# Editing a minibinder against a HIT domain-containing protein

The target is a HIT domain-containing protein from Pseudomonadota.

Target sequence: MTKTCPFCDIASDRILTETDLTLTINDGFPVSPGHLLVIPKRHFASALDATDAEMAELWRALRQAAQRMQTERGPNGFNIGVNVGAAAGQTLMHLHWHLIPRYQGDQPDPRGGIRRIFPALADYWSPHR

Starting binder sequence: MIRISDYKSREDKENAHLAVLKEIVKGKSEEEKKAVSAEQGRIFYEARKRGEDPYDAMERDLYSR

Predicted complex (target, then binder):
């Protein structure tokens, strides 16, 4: 690794929540108000390399962050996801889960959700595809 | 009065935005709070789409209420 990882030494004033194994921060390039990252403290790239304890704690942190956000902002929904591997668009090789709050009307047609990573194929409901 | 535009980092702007939002919706029903938040989400998207700083756009809306 020839670059310093931005997630290995997160400034303490950026940390919204810290658990034994995880950190929660605001995304630096948010796509919606309240867009968060939940990040394991250990440096590893793939969700497949997480220990069972890490995965359990990441999910609990994601759920708790979503519950707090529901209270604080009242979003209408969420997309939760992770990019694993360059083919899936991973550009930082320190695993980070996205919690993206969704608001009614934030897209003209939100159907498809995560299928929109293949935009030409996301629409499975139109009869004339 | 908190001015979101006075903050430099995006993290500080996000935290300031949440603080202003909480104050604007204080005492409102959950339904009203959700309506304000939904409008903020739309404003964020539309501002980004037109190349405007979304925090400037959201601030203008919050302080017009």
């Amino acid at each position: 690794m020839t670059k310093t990882c931005p997630f290995c030494d997160i400034a303490s004033d950026r940390i919204l929540t810290e658990t034994d194994l995880t950190l929660t921060i605001n995304d630096g390039f948010p796509v919606s108000p309240g867009h968060l990252l939940v990040i394991p403290k250990r440096h590893f790239a793939s969700a497949l390399d997480a220990t069972d304890a890490e995965m359990a704690e990441l999910w609990r942190a994601l759920r708790q962050a979503a519950q707090r956000m529901q209270t604080e902002r009242g979003p209408n929904g969420f997309n939760i996801g992770v990019n694993v591997g360059a083919a899936a668009g991973q550009t930082l090789m320190h695993l980070h889960w996205h919690l993206i709050p969704r608001y009614q009307g934030d897209q003209p047609d939100p159907r498809g959700g995560i299928r929109r990573i293949f935009p030409a194929l996301a629409d499975y409901w139109s009869p004339h595809r | 009065m908190i001015r979101i535009s006075d903050y430099k980092s995006r993290e500080d702007k996000e935290n300031a935005h949440l603080a202003v939002l909480k104050e604007i919706v204080k005492g409102k029903s959950e339904e009203e709070k959700k309506a304000v938040s939904a409008e903020q989400g739309r404003i964020f998207y539309e501002a980004r789409k037109r190349g405007e700083d979304p925090y400037d756009a959201m601030e203008r809306d919050l302080y017009s209420r």

All structures and outcomes here are a model's predictions, plausible but untested by experiment.

## Step 1: L18D and L21Q

What happens when L18D and L21Q make the binder's first helix more polar?

Prediction: The variant comes out far behind the starting design. Leu18 lies against the target's Glu72 and Arg73, and Leu21 against Arg73. With both replaced, the model finds no reliable placement. The carbon stretches of these charged target side chains may favor nonpolar neighbors.

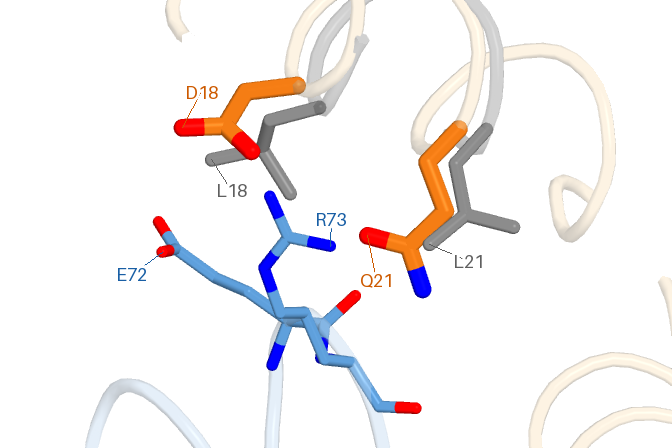
L18D and L21Q are overlaid on the earlier pose near Glu72 and Arg73, with old side chains gray, new ones orange and target residues blue. Throughout, dashed lines are the polar contacts of just the one model drawn; the discussion ignores those that don't recur across predictions.

## Step 2: E11W and H17D

How do E11W and H17D, also in helix 1, fare?

Prediction: They fall far behind, leaving the pose uncertain. Glu11 forms a salt bridge with the target's Arg14 and touches its Asn26, while His17 hydrogen-bonds to its Arg73. Either tryptophan's bulk or the loss of histidine could be responsible.

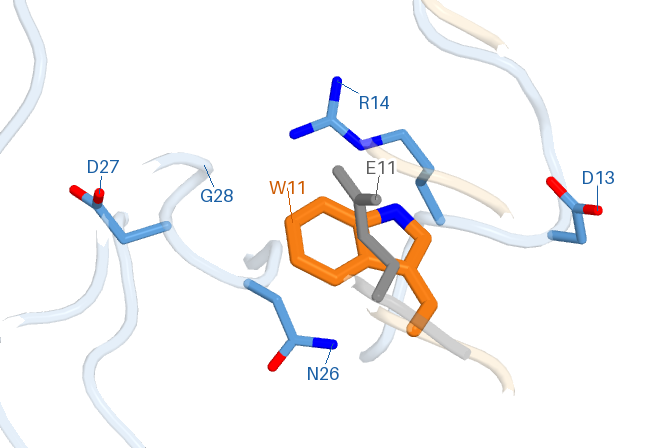
E11W is shown with target Asp13, Arg14 and Asn26.

## Step 3: N15L and S37Y

What comes of pairing N15L in helix 1 with S37Y in helix 2?

Prediction: The pair comes out behind, without a dependable pose. Asn15 hydrogen-bonds to the target's Asn26, a bond leucine's side chain cannot make. Ser37 bonds to the backbone of target Arg73 beside Tyr103, where a ring may not fit.

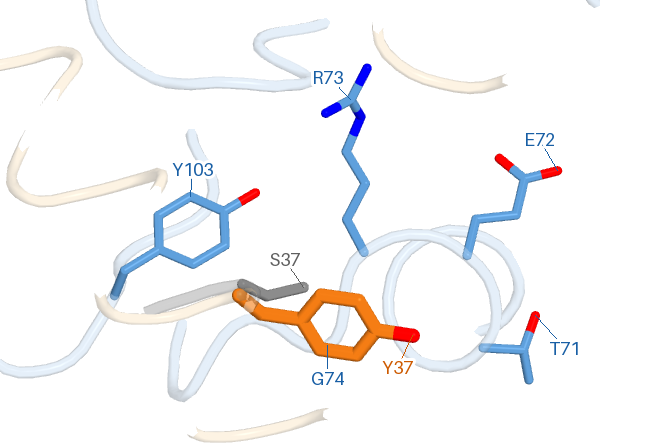
S37Y is shown with target Arg73, Gly74 and Tyr103.

## Step 4: E14V and A38Y

Where do E14V in helix 1 and A38Y in helix 2 leave the design?

Prediction: It ends up far behind, and its placement is unclear. Valine cannot reproduce Glu14's salt bridge to target Arg73 or its hydrogen bond to the Gly34 backbone. Ala38 only grazes the target's Asn76, Tyr103 and Gln104, but tyrosine could overfill that space.

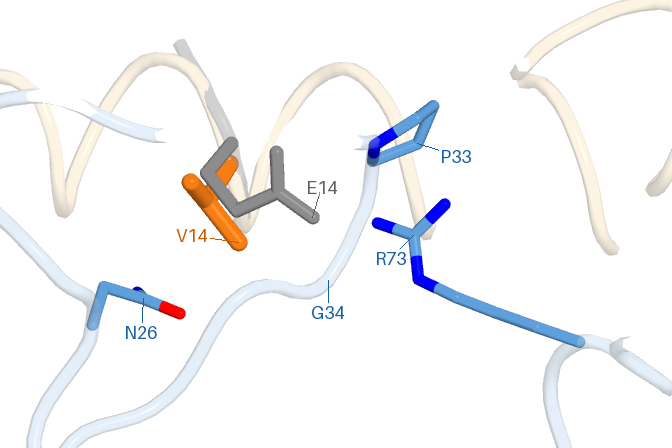
E14V is overlaid on the earlier pose near target Asn26, Gly34 and Arg73.

## Step 5: E14D

What does E14D, which shortens the acid by one carbon, do alone?

Prediction: It comes out about level. Asp14 keeps the links to target Gly34 and Arg73 and adds a hydrogen bond from its own backbone to Arg73. However, it leaves Asn26, and the binder's Arg10 and Lys34 lose contacts with target Gly28 and Gly74. Gains and losses may cancel. The starting design remains the current lead.

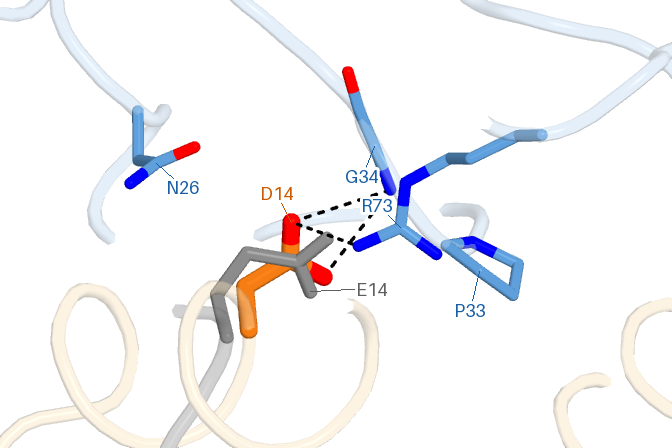
E14D is shown with target Asn26, Gly34 and Arg73.

## Step 6: R10G and E11A

How does trimming helix 1 with R10G and E11A turn out?

Prediction: The variant comes out ahead and becomes the current lead. Arg10 lay along the target's Gly28, Phe29 and Pro30, a loop that Gly10 only brushes. Ala11 gives up the salt bridge to target Arg14 but bonds to Asn26 through its backbone. Meanwhile, binder Glu14 gains contact with target Pro33, and binder Tyr55 with Pro30. Smaller residues may let the binder settle better against this loop.

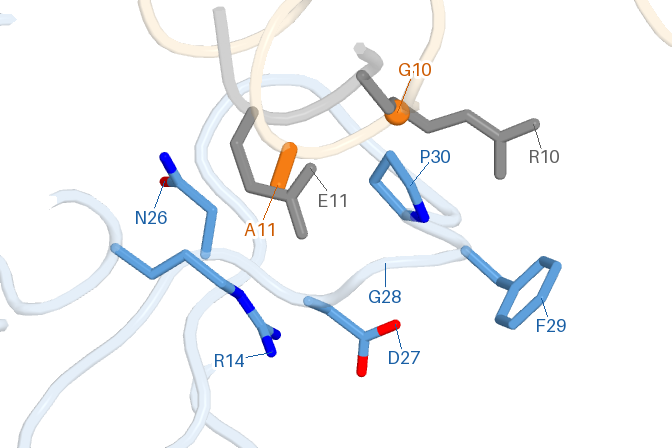
R10G and E11A are shown with target Arg14, Asn26, Gly28 and Pro30.

## Step 7: L18Y

What is the effect of an aromatic ring in helix 1, through L18Y?

Prediction: This edit lands behind the current lead. Tyr18 still rests against target Glu72 and Arg73, but binder Lys22 loses its contact with Glu72, salt bridge included. The larger ring may disturb that neighboring pair.

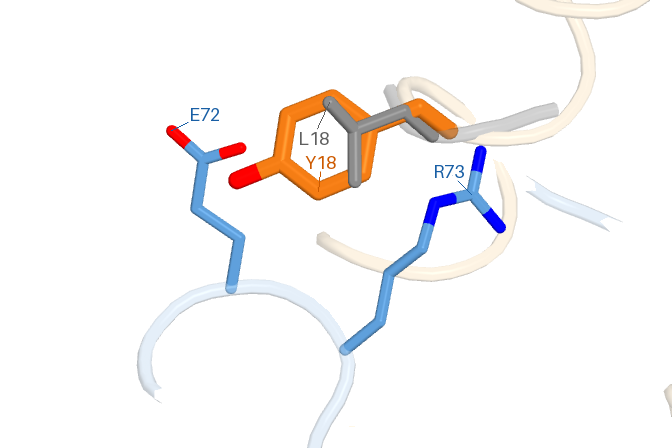
L18Y is shown with target Glu72 and Arg73.

## Step 8: E14D

How does E14D fare with Gly10 and Ala11 in place?

Prediction: It comes out ahead and is carried forward. Asp14 retains the target's Pro33, Gly34 and Arg73 as partners and again adds a backbone hydrogen bond to Arg73. It lets go of Asn26 and Pro30, and binder Ala11 loses its bond to Asn26. The shorter acid may suit the trimmed helix: the same edit can have a different value once its neighbors change.

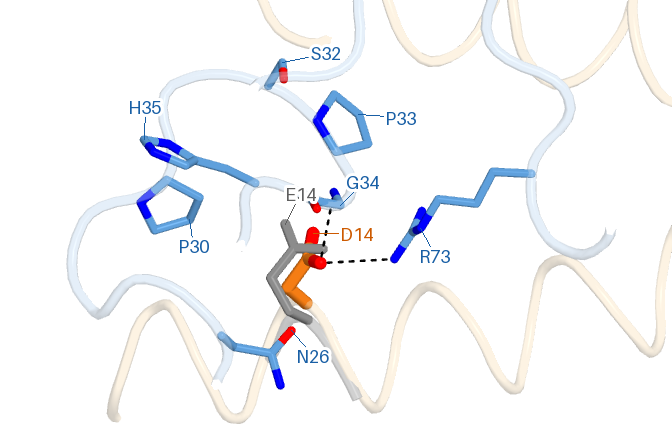
E14D is shown with target Pro33, Gly34 and Arg73.

## Step 9: G41L and R48Q

What do G41L and R48Q do in helix 2?

Prediction: They put the design far behind. Leu41 makes fuller contact than glycine with target Pro33 and Tyr103, but Gln48 lacks arginine's hydrogen bond to the Pro30 backbone. Although binder Gly10 gains a bond to target Gly28, binder Asn15 and Ser37 lose theirs to Asn26 and Arg73. Leucine may be wedging the surfaces apart, though its effect is not isolated.

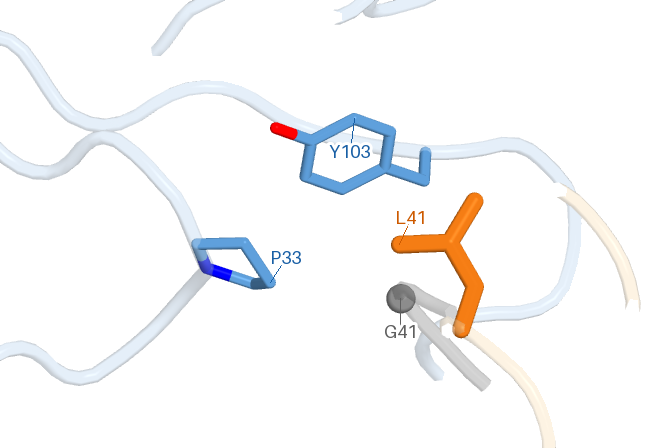
G41L is shown with target Pro33 and Tyr103.

## Step 10: K34E and R42D

What follows when K34E and R42D reverse two charges on helix 2?

Prediction: The result is far behind. Position 34 only skims the target either way. Arg42 bonds to the backbone of target Gln104 and lies against Gly105, whereas Asp42 hardly reaches that loop. Repulsion from the target's Asp106 may contribute.

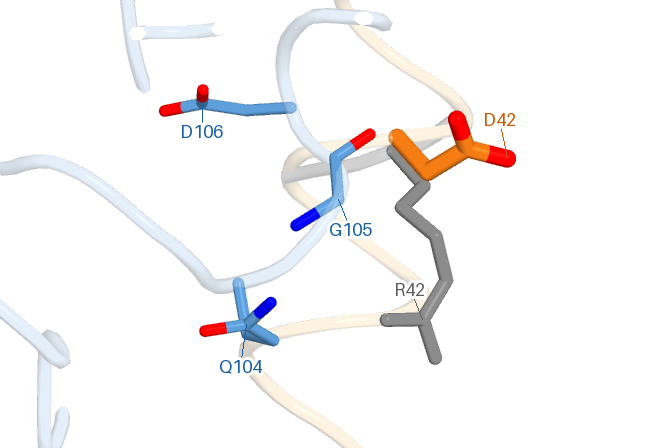
R42D is shown with target Gln104, Gly105 and Asp106.

## Step 11: N15K and A38V

How do N15K in helix 1 and A38V in helix 2 perform together?

Prediction: They come out ahead, and both join the current lead. Lys15 trades a hydrogen bond to target Asn26 for one to the Asp13 backbone. Val38 nestles against target Tyr103 and Gln104, apparently filling space that alanine left open. Binder Gly10 gains a backbone bond to target Gly28, and Ser37 exchanges contact with Tyr103 for closer contact with Arg73. Either edit, or both, could explain the gain.

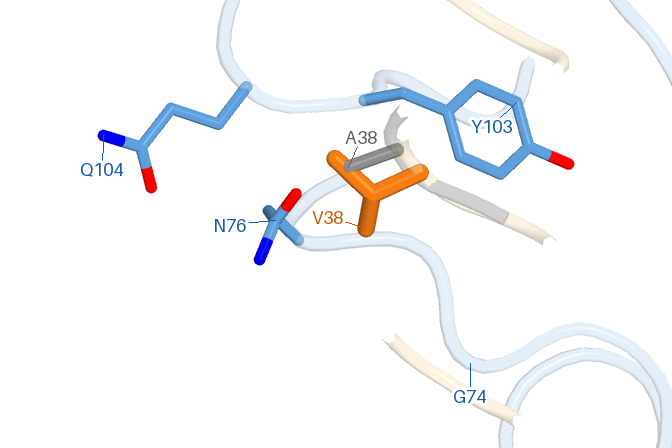
A38V is shown with target Tyr103 and Gln104.

## Step 12: L21A and R42K

What about L21A in helix 1 with R42K in helix 2?

Prediction: This combination slips behind. Ala21 loses leucine's light touch on target Glu72 and Arg73, while Lys42 still meets Gly105. Elsewhere, binder Lys22, Ser37 and Val38 lose close contacts with Glu72, Arg73 and Tyr103, respectively. The replaced residues may help position their neighbors.

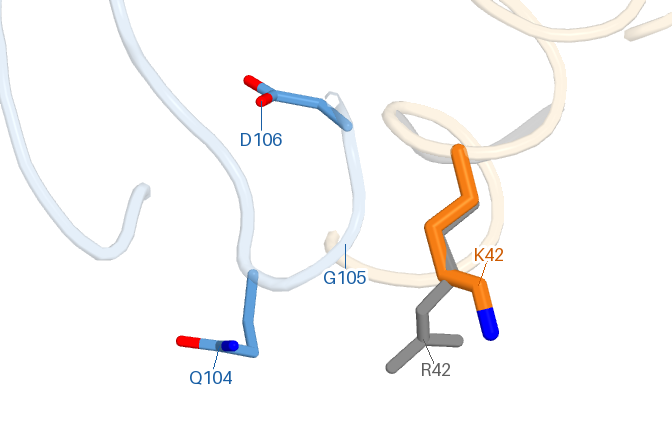
R42K is shown with target Gln104, Gly105 and Asp106.

## Step 13: V38A and Q40V

How does helix 2 respond to V38A and Q40V?

Prediction: The variant drops far behind, with no trustworthy pose. Alanine removes the bulk that met target Tyr103 and Gln104, but earlier leads managed with Ala38. Gln40 scarcely meets target Pro33, so contacts alone do not explain so large a drop.

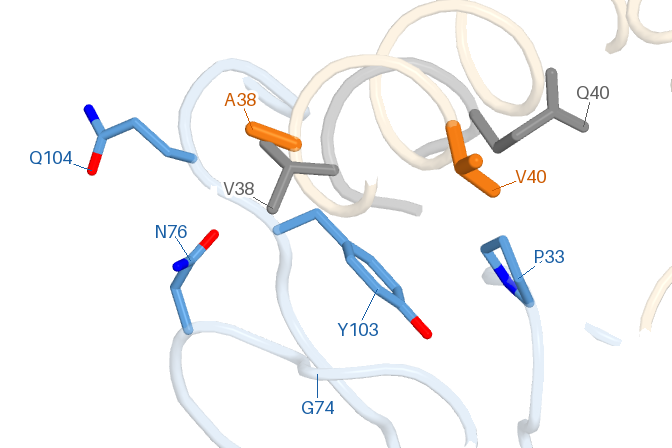
V38A and Q40V are shown with target Pro33, Tyr103 and Gln104.

## Step 14: S37E and V38R

What happens with adjacent charges in helix 2, from S37E and V38R?

Prediction: The design comes out far behind. Glu37 still touches target Arg73 but lacks serine's hydrogen bond to its backbone. Arg38 meets target Asn76 instead of Tyr103 and Gln104. As with the tyrosines tried here, these side chains may be too large.

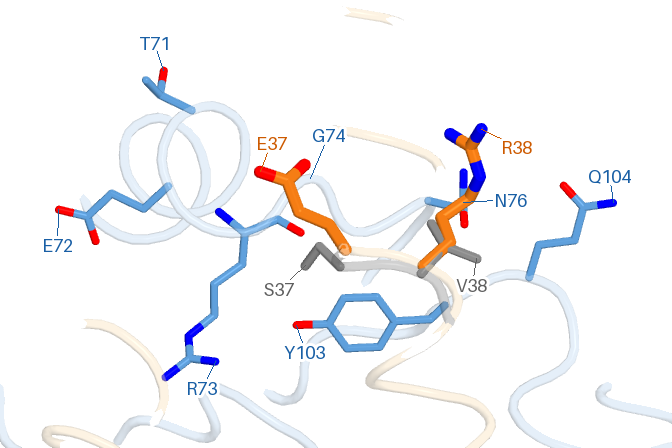
S37E and V38R are shown with target Arg73, Asn76, Tyr103 and Gln104.

## Step 15: L18M and F44L

How do two nonpolar swaps, L18M in helix 1 and F44L in helix 2, compare with the current lead?

Prediction: They finish far behind. Met18 keeps leucine's partners. Phe44 covers the target's Val31, Ser32 and Pro33, while Leu44 leaves Val31 and adds Tyr103 and Asp106. The binder shifts, making some new contacts but breaking the bonds from Gly10 to target Gly28 and from Asp14 to target Gly34. The phenyl ring may help hold the pose.

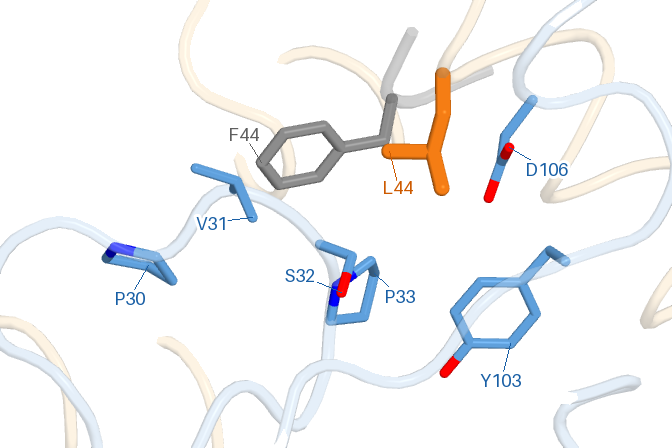
F44L is shown with target Val31, Ser32, Pro33 and Tyr103.

## Step 16: Y55I

What does Y55I do in helix 3?

Prediction: This single edit comes out far behind. Tyr55 rests on target Pro30, whereas Ile55 makes no lasting contact. Binder Asp14 picks up Pro30, but Met58 loses target Pro33. Aromatic rings often stack well against proline, which probably explains tyrosine's advantage.

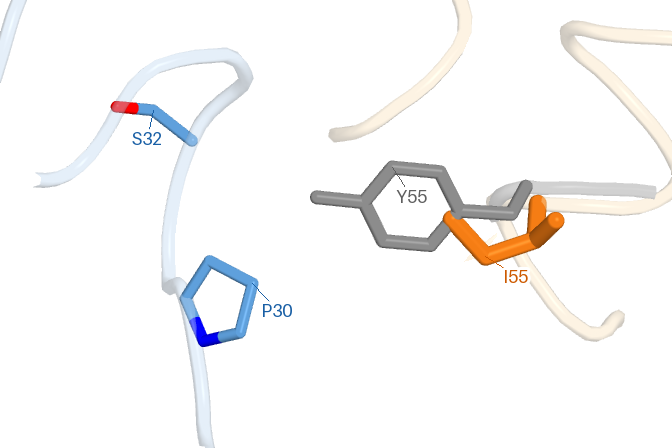
Y55I is shown with target Pro30 and Ser32.

## The final design

The best design overall is the lead from step 11, carrying R10G, E11A, E14D, N15K and A38V. It comes out far ahead of the start in the prediction, with a confidently modelled interface.

Final binder sequence: MIRISDYKSGADKDKAHLAVLKEIVKGKSEEEKKAVSVEQGRIFYEARKRGEDPYDAMERDLYSR

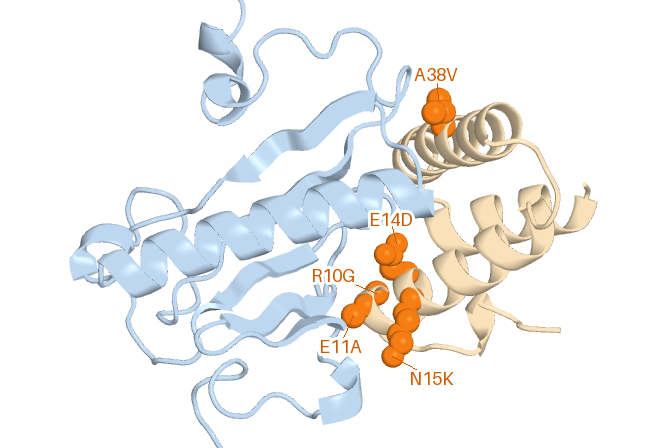
The final complex shows the target in pale blue, the binder in pale orange and side chains that differ from the start as orange spheres.

## What this target wants from a binder

Around the target's Glu72 and Arg73, the predictions favor a mix of polar and nonpolar partners. Binder position 14 suits a short acid that pairs with Arg73 and bonds to Gly34. His17 and the small Ser37 supply hydrogen bonds to Arg73, Leu18 lies against both target residues, and Lys22 pairs with Glu72.

Along the target's loop from Gly28 to Pro33, they favor small residues at binder positions 10 and 11, aromatic rings at 44 and 55, and Met58 against Pro33. Near the target's loop from Tyr103 to Pro108, the favored design has a compact Val38, with Arg42 and Tyr45 alongside. Lys15 reaches the backbone of target Asp13.

The predictions argue most directly against tyrosine at binder position 18 and isoleucine at 55. Paired edits also caution against large side chains at 11, 37, 38 and 41, acids at 17, 18, 34 and 42, and losing the charge at 14 or the ring at 44, though their separate effects remain uncertain.